# Fitting a nanobody to the helices of bS20

How does a binder grip a surface that is both greasy and charged? This site on small ribosomal subunit protein bS20, from the Bacteroidota/Chlorobiota group, mixes hydrophobic side chains with lysine, arginine and glutamate. A nanobody has to cover the hydrocarbon without stranding the charges away from water or a partner.

Target sequence: MPQHKSAAKRVRQDARRRLRNRQHKLRVRTMMKDLEGLTDRAAAEAKLNDVKAQLDRMATRRIIHPNKAANIKSALEQHVQSID

Starting nanobody: QVQLQESGGGLVQAGGSLRLSCTTSGFTDLIMYYSWFRQAPGEEREFVGAISVDDGSTDYADSVKGRFTISRDNAKNTFYLQMNSLKTEDTAVYYCAAAYGSRRLIPDPKLYQYWGQGTQVTVSS

The two are predicted to dock like this:
Amino acid sequence: MPQHKSAAKRVRQDARRRLRNRQHKLRVRTMMKDLEGLTDRAAAEAKLNDVKAQLDRMATRRIIHPNKAANIKSALEQHVQSID
Amino acid sequence: QVQLQESGGGLVQAGGSLRLSCTTSGFTDLIMYYSWFRQAPGEEREFVGAISVDDGSTDYADSVKGRFTISRDNAKNTFYLQMNSLKTEDTAVYYCAAAYGSRRLIPDPKLYQYWGQGTQVTVSS
Repeated sequence: MPQHKSAAKRVRQDARRRLRNRQHKLRVRTMMKDLEGLTDRAAAEAKLNDVKAQLDRMATRRIIHPNKAANIKSALEQHVQSID
Repeated sequence: QVQLQESGGGLVQAGGSLRLSCTTSGFTDLIMYYSWFRQAPGEEREFVGAISVDDGSTDYADSVKGRFTISRDNAKNTFYLQMNSLKTEDTAVYYCAAAYGSRRLIPDPKLYQYWGQGTQVTVSS
């Protein structure tokens, strides 16, 4: 009986964590799409900083692996550098 | 973390058809584009086409437009290259690839962080 109550609590906590993680991933994906649409270099650089901050926050919270965050940041930097 | 595996390559006569598959696995949540490239001996990797994860839109190199079609089956974590009306100049190793952005750089192989190992397609006359 005590082990059964602990399992139920773990299931609820896991579900809430998965929802929060999904929301963070959806947010950063939206920010990445917004960045892709910017044609002004200065606006894109400002948005890139916002996206990097979100990726770093997600890495600190272990929502994504730090290596994944670094790979994404590198790809987005290449995008911004391609804007004339 | 993201793994790509091509299959379906082989020998085919000119005018024939072949379908390549690329199975994806791992952490794909933030991938925005999947693409096919090809490489003939002594040449650089050449863009063939791409599909957007968000809306399923496709882009193709002029050399394959109208003959090749990219599609995706999300339930199977797989995307495909249907190749029709094959020519001897389509002979190459075909690679699938995945990228986090950008639409402007889709034809540039330097954009892609993840690559399959390649599958040989040989078109005989």

Every structure and binding outcome here was computed, and none was measured. A script chose the substitutions, making each variant from the baseline, the best design so far. Numbering runs sequentially along each chain, without an antibody scheme, and substitutions always refer to the binder.

## CDR1 and its neighbouring loops

The first variant combined L30W and K110T. In the CDR1 loop, Leu30 had rested against target Val28 and Ile72, while Lys110 in CDR3 grazed target Gln78. The pair yielded a looser predicted binder and was dropped. No reliable pose emerged, so crowding by tryptophan was only a guess.

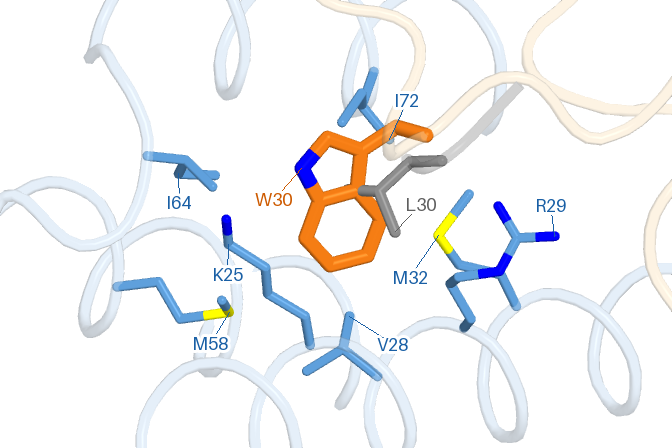
L30W near target Val28, Met32 and Ile72, with the old side chain gray, the new one orange and target residues blue. The close-ups each come from a single predicted structure, whose polar contacts are dashed; the discussion ignores those that don't recur across predictions.

Next came I31E and V53Q. Ile31 had made a backbone hydrogen bond to target Arg29, which Val53 in CDR2 brushed. Per the model, these substitutions probably lowered affinity sharply. Glutamate near arginine can look attractive, but there was no dependable structure to show a salt bridge or explain the loss.

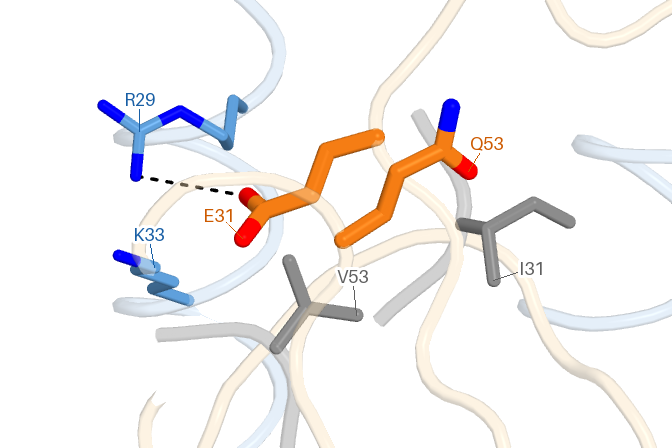
I31E and V53Q beside target Arg29 and Lys33.

Another variant joined I31E to F27W, Y100I and R103H. Phe27 had contacted target Lys25, Ile64 and Lys68, and Tyr100 in CDR3 lay along target Lys68, Asn71, Ile72 and Ala75. Ile31 and Arg103 made backbone hydrogen bonds to target Arg29 and Glu36, respectively. Much predicted affinity was lost, and the pose became uncertain. Reshaping both aromatic contacts may have contributed.

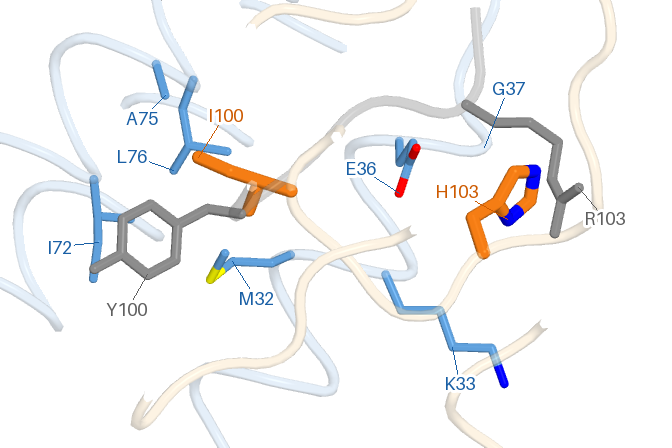
Y100I and R103H with target Glu36, Ile72 and Ala75.

L30W was then paired with R103Y, changing the leucine on target Val28 and Ile72 and the arginine bonded to target Glu36. The modelled complex was less stable, with no trustworthy pose. Tryptophan at 30 had now appeared in two weaker predictions, suggesting a poor fit.

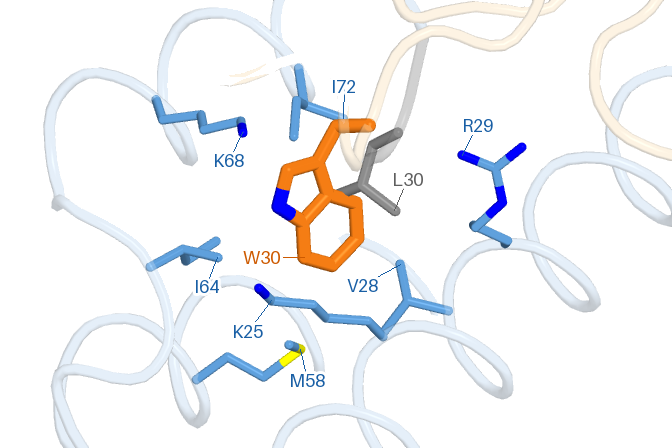
L30W among target Val28, Met58, Ile64 and Ile72.

## CDR3 along the target helix

L30D, Y100S, L105N and L111Q put polar groups in place of largely hydrophobic ones. Leu30 and Tyr100 had shared target Ile72, Leu105 leaned on target Ser82, and Leu111 skimmed target Gln78. The set yielded a far looser predicted binder that could not be placed reliably. It probably gave up too much nonpolar packing.

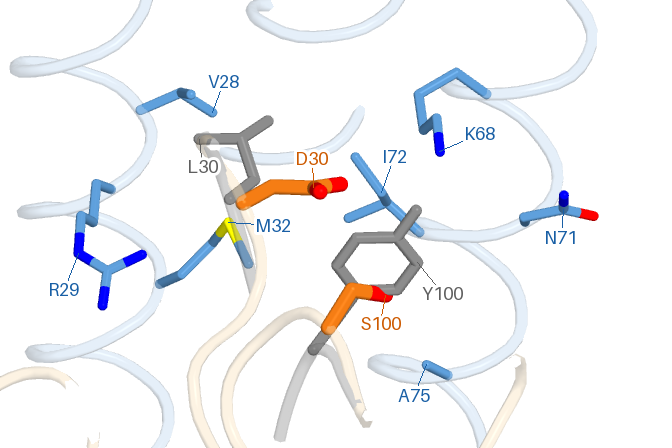
L30D and Y100S laid onto the baseline pose, near target Val28, Ile72 and Ala75.

D29N, Y33F, Y100F and S102R followed. Asp29 had formed a salt bridge with target Lys25, Tyr33 and Ser102 hydrogen-bonded to target Glu36 and His79, respectively, and Tyr100 covered the helix around target Ile72. The model indicated much lower affinity and left the pose unresolved. Even conservative swaps can remove a working group, and Asp29's charge or Tyr33's hydroxyl may have been missed.

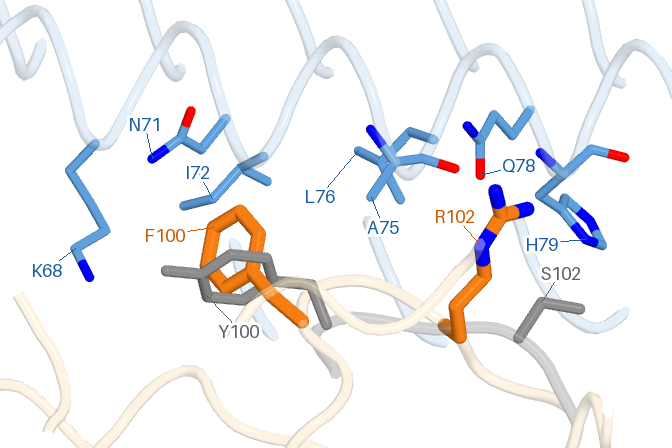
Y100F and S102R laid onto the baseline pose, near target Ile72, Ala75 and His79.

Y100L and R104W replaced that helix-covering tyrosine and an arginine hydrogen-bonded to the backbone of target Ser82. As a result, predicted affinity was lost. No clear pose formed, though leucine may have been a poor stand-in for a flat ring.

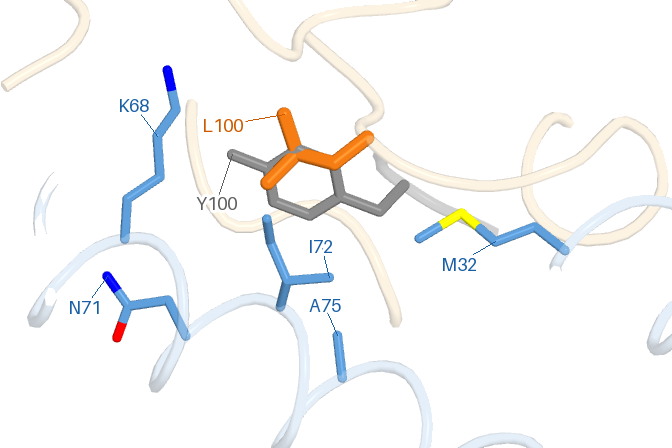
Y100L beside target Lys68, Asn71, Ile72 and Ala75.

## Around target Val28, Arg29 and Ile72

L30Y came with D54Q. Leu30 had touched target Val28 and Ile72, while Asp54 in CDR2 formed salt bridges with target Arg29 and Lys33. Following these substitutions, the computed complex was far less stable and its geometry uncertain. Lost charge pairing or a buried hydroxyl could have been responsible.

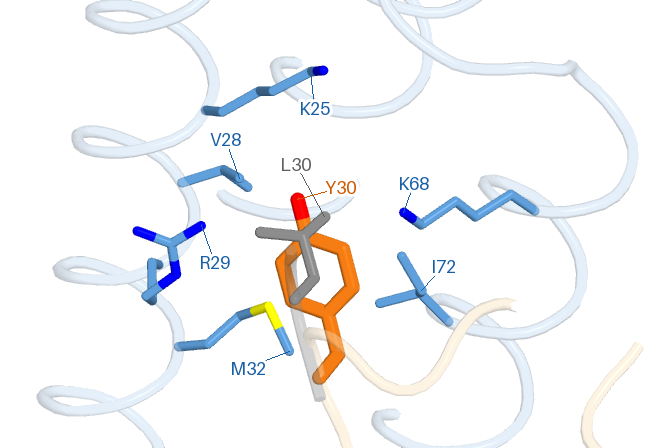
L30Y near target Val28, Arg29, Met32 and Ile72.

L30F and L111Y put rings in place of that same Leu30 and the leucine skimming target Gln78. They yielded a tighter predicted binder, which replaced the starting design as the baseline. Phe30 kept target Val28 and Ile72 and also reached Lys25, Arg29, Met32 and Met58. Tyr111 settled against target Gln78, and the binder's own Met32 gained contact with target Arg29.

Phenylalanine plausibly filled the space between helices, where the hydrocarbon stems of lysine and arginine also offer packing surface. Either substitution, however, could have supplied the gain.

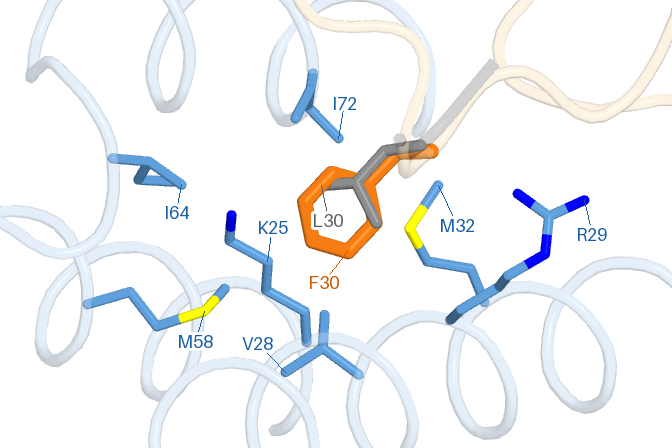
L30F among target Lys25, Val28, Arg29, Met32, Met58 and Ile72.

M32L, V53A, Y100D and Q113N were made on that baseline. Binder Met32 had lain against target Arg29 and Met32, and Tyr100 against target Asn71, Ile72 and Ala75. Val53 grazed target Arg29, and Gln113 grazed target Asn71 and Ala75. Per the model, affinity probably fell steeply. With no credible pose to inspect, one suspect was aspartate's charge facing a largely nonpolar patch.

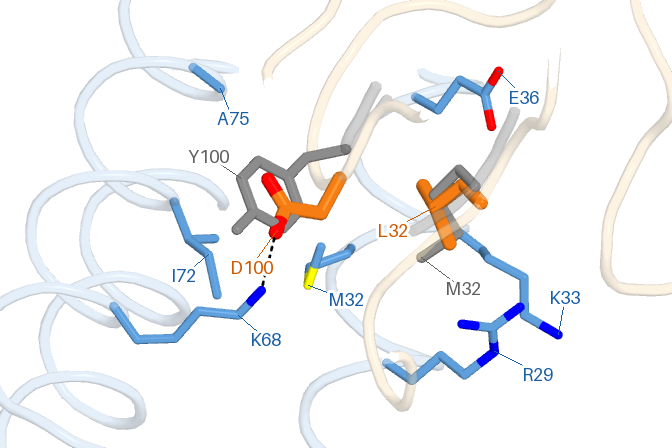
Y100D and M32L with target Arg29, Met32, Ile72 and Ala75.

D29G and Y100N exchanged the salt-bridge partner of target Lys25 and the ring over target Ile72 for smaller residues. A great deal of predicted affinity was lost, along with any well-defined pose. Both side chains may have mattered, and glycine could also have loosened CDR1.

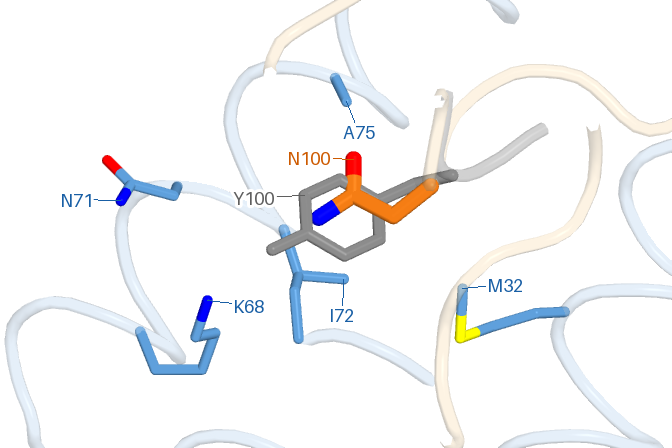
Y100N laid onto the baseline pose, beside target Asn71, Ile72 and Ala75.

## The rim of the interface

M32L returned with G101S. Binder Met32 had contacted target Arg29 and Met32, whereas Gly101 had no lasting partner. The modelled complex was more stable, and both substitutions were carried forward. Leu32 only brushed target Arg29, Met32, Lys33 and Glu36, and Ser101 made no consistent contact, so the contacts did not explain the gain. Serine may have restrained CDR3.

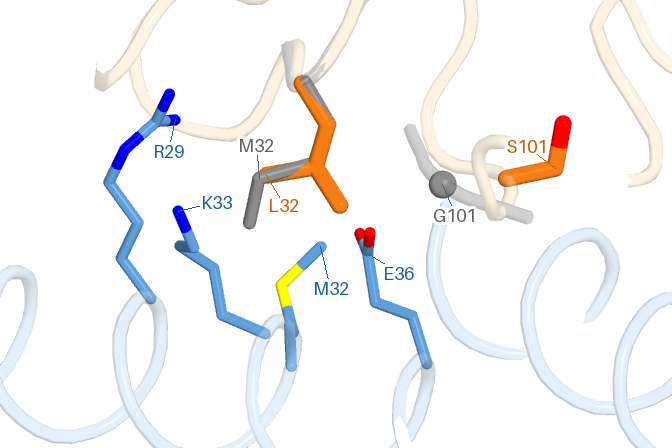
M32L and G101S with target Arg29, Met32, Lys33 and Glu36.

V53A, P107R, D108N and Y112Q changed a valine grazing target Arg29 and three CDR3 residues without persistent target contacts. They yielded a tighter predicted binder, and all four joined the baseline. The new residues stayed just as detached, but Phe27 gained packing against target Lys25. Arg104 met target His79, which Leu105 released, and hydrogen-bonded to the backbone of target Ser82. An indirect effect on loop shape seemed plausible.

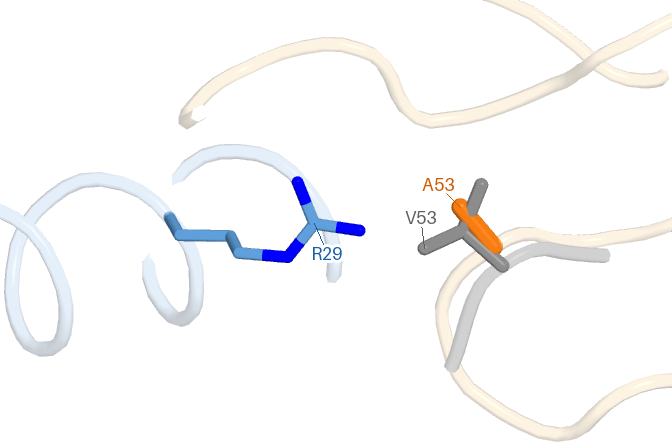
V53A beside target Arg29.

## Across the helical face

F30I, S101T, S102R and Y111R came together. Phe30 had occupied the patch around target Val28 and Met58, and Ser101 skimmed target Ala75, Leu76 and His79. Ser102 touched target Glu36 and hydrogen-bonded to His79, while Tyr111 rested on target Gln78. The model pointed to much lower affinity.

The pose shifted. Ile30 reached only target Met32, Ile72 and Leu76, and Arg102 touched target His79 without the hydrogen bond. Thr101 and Arg111 made only glancing contacts, and Asp29 lost its salt bridge. New contacts elsewhere apparently could not compensate.

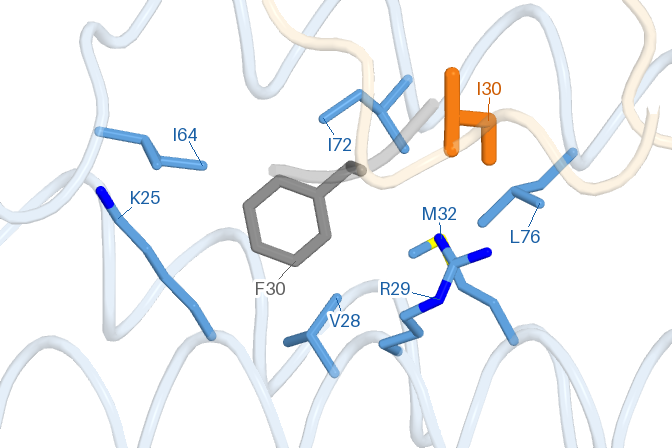
F30I among target Val28, Met32, Ile72 and Leu76.

F27Y and Q113Y altered the ring against target Lys25, Ile64 and Lys68 and a glutamine brushing target Ala75 and Gln78. Much predicted affinity was lost. Tyr113 gained packing, plus hydrogen bonds to target Ser74, Gln78 and the Ala75 backbone, but Tyr27 retained only target Lys68. Leu32 and Arg104 also let go of target Lys33 and Ile83, respectively. The lost packing may have outweighed the new bonds.

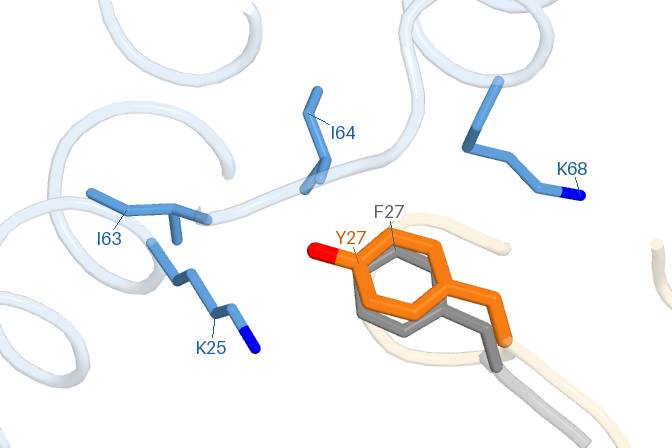
F27Y near target Lys25, Ile64 and Lys68.

F30L and D54E replaced the ring between the helices and an aspartate that paired with target Arg29 and touched Lys33. Afterwards, the computed complex was far less stable. Glu54 preserved both interactions, whereas Leu30 lost target Lys25 and Met58, making the missing ring the likelier cause.

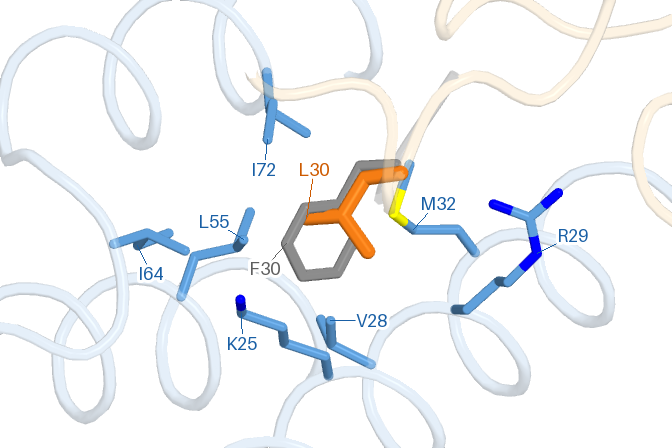
F30L with target Lys25, Val28, Arg29 and Ile72.

F30L was also combined with S101G, reverting both that ring and the serine lightly touching target Ala75, Leu76 and His79. This yielded a far looser predicted binder. Leu30 again missed target Lys25 and Met58, and Gly101 had no stable contact, although Gln113 gained packing against target Ala75. The repeated loss supported a role for Phe30 without isolating it.

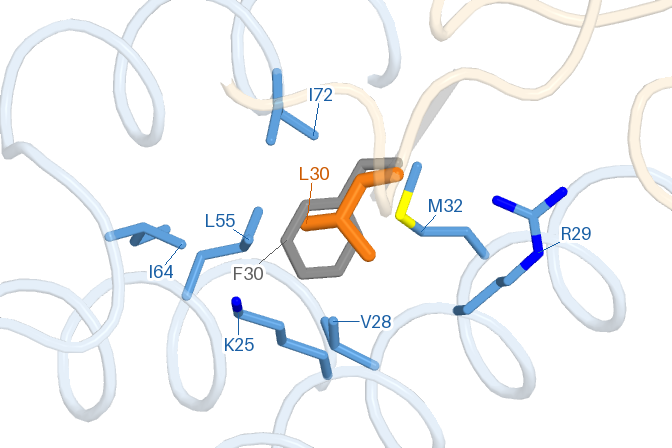
F30L beside target Val28, Arg29, Met32 and Ile72.

## The whole interface

The best design carried L30F, M32L, V53A, G101S, P107R, D108N, L111Y and Y112Q. It was predicted to bind far better than the start, with a confidently modelled interface.

Final sequence: QVQLQESGGGLVQAGGSLRLSCTTSGFTDFILYYSWFRQAPGEEREFVGAISADDGSTDYADSVKGRFTISRDNAKNTFYLQMNSLKTEDTAVYYCAAAYSSRRLIRNPKYQQYWGQGTQVTVSS

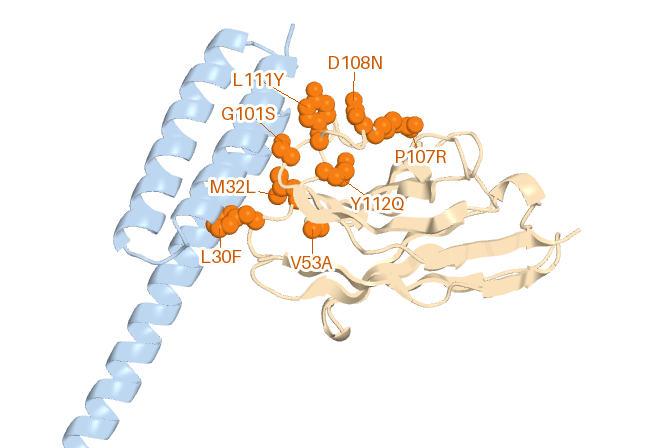
The final complex, with the target pale blue, the binder pale orange and side chains that differ from the start as orange spheres.

The predictions favored an aromatic core on the binder: Phe30 between the helices, Phe27 against target Lys25, Ile64 and Lys68, and Tyr100 over target Asn71, Ile72 and Ala75. Leu32 added packing near target Met32, and Tyr111 covered target Gln78. Around these, the favored design kept acidic Asp29 and Asp54 opposite target Lys25 and Arg29, hydroxyl-bearing Tyr33 and Ser102 at target Glu36 and His79, and Arg104 bonded to target Ser82.

Because substitutions always came in groups, each preference remained an inference. The predictions argued against tryptophan, aliphatic or polar residues at binder position 30, against replacing Phe27 or Tyr100, against glutamate at 31, and against neutralizing the salt bridges. They left more room for change at loop positions that made little contact with the target.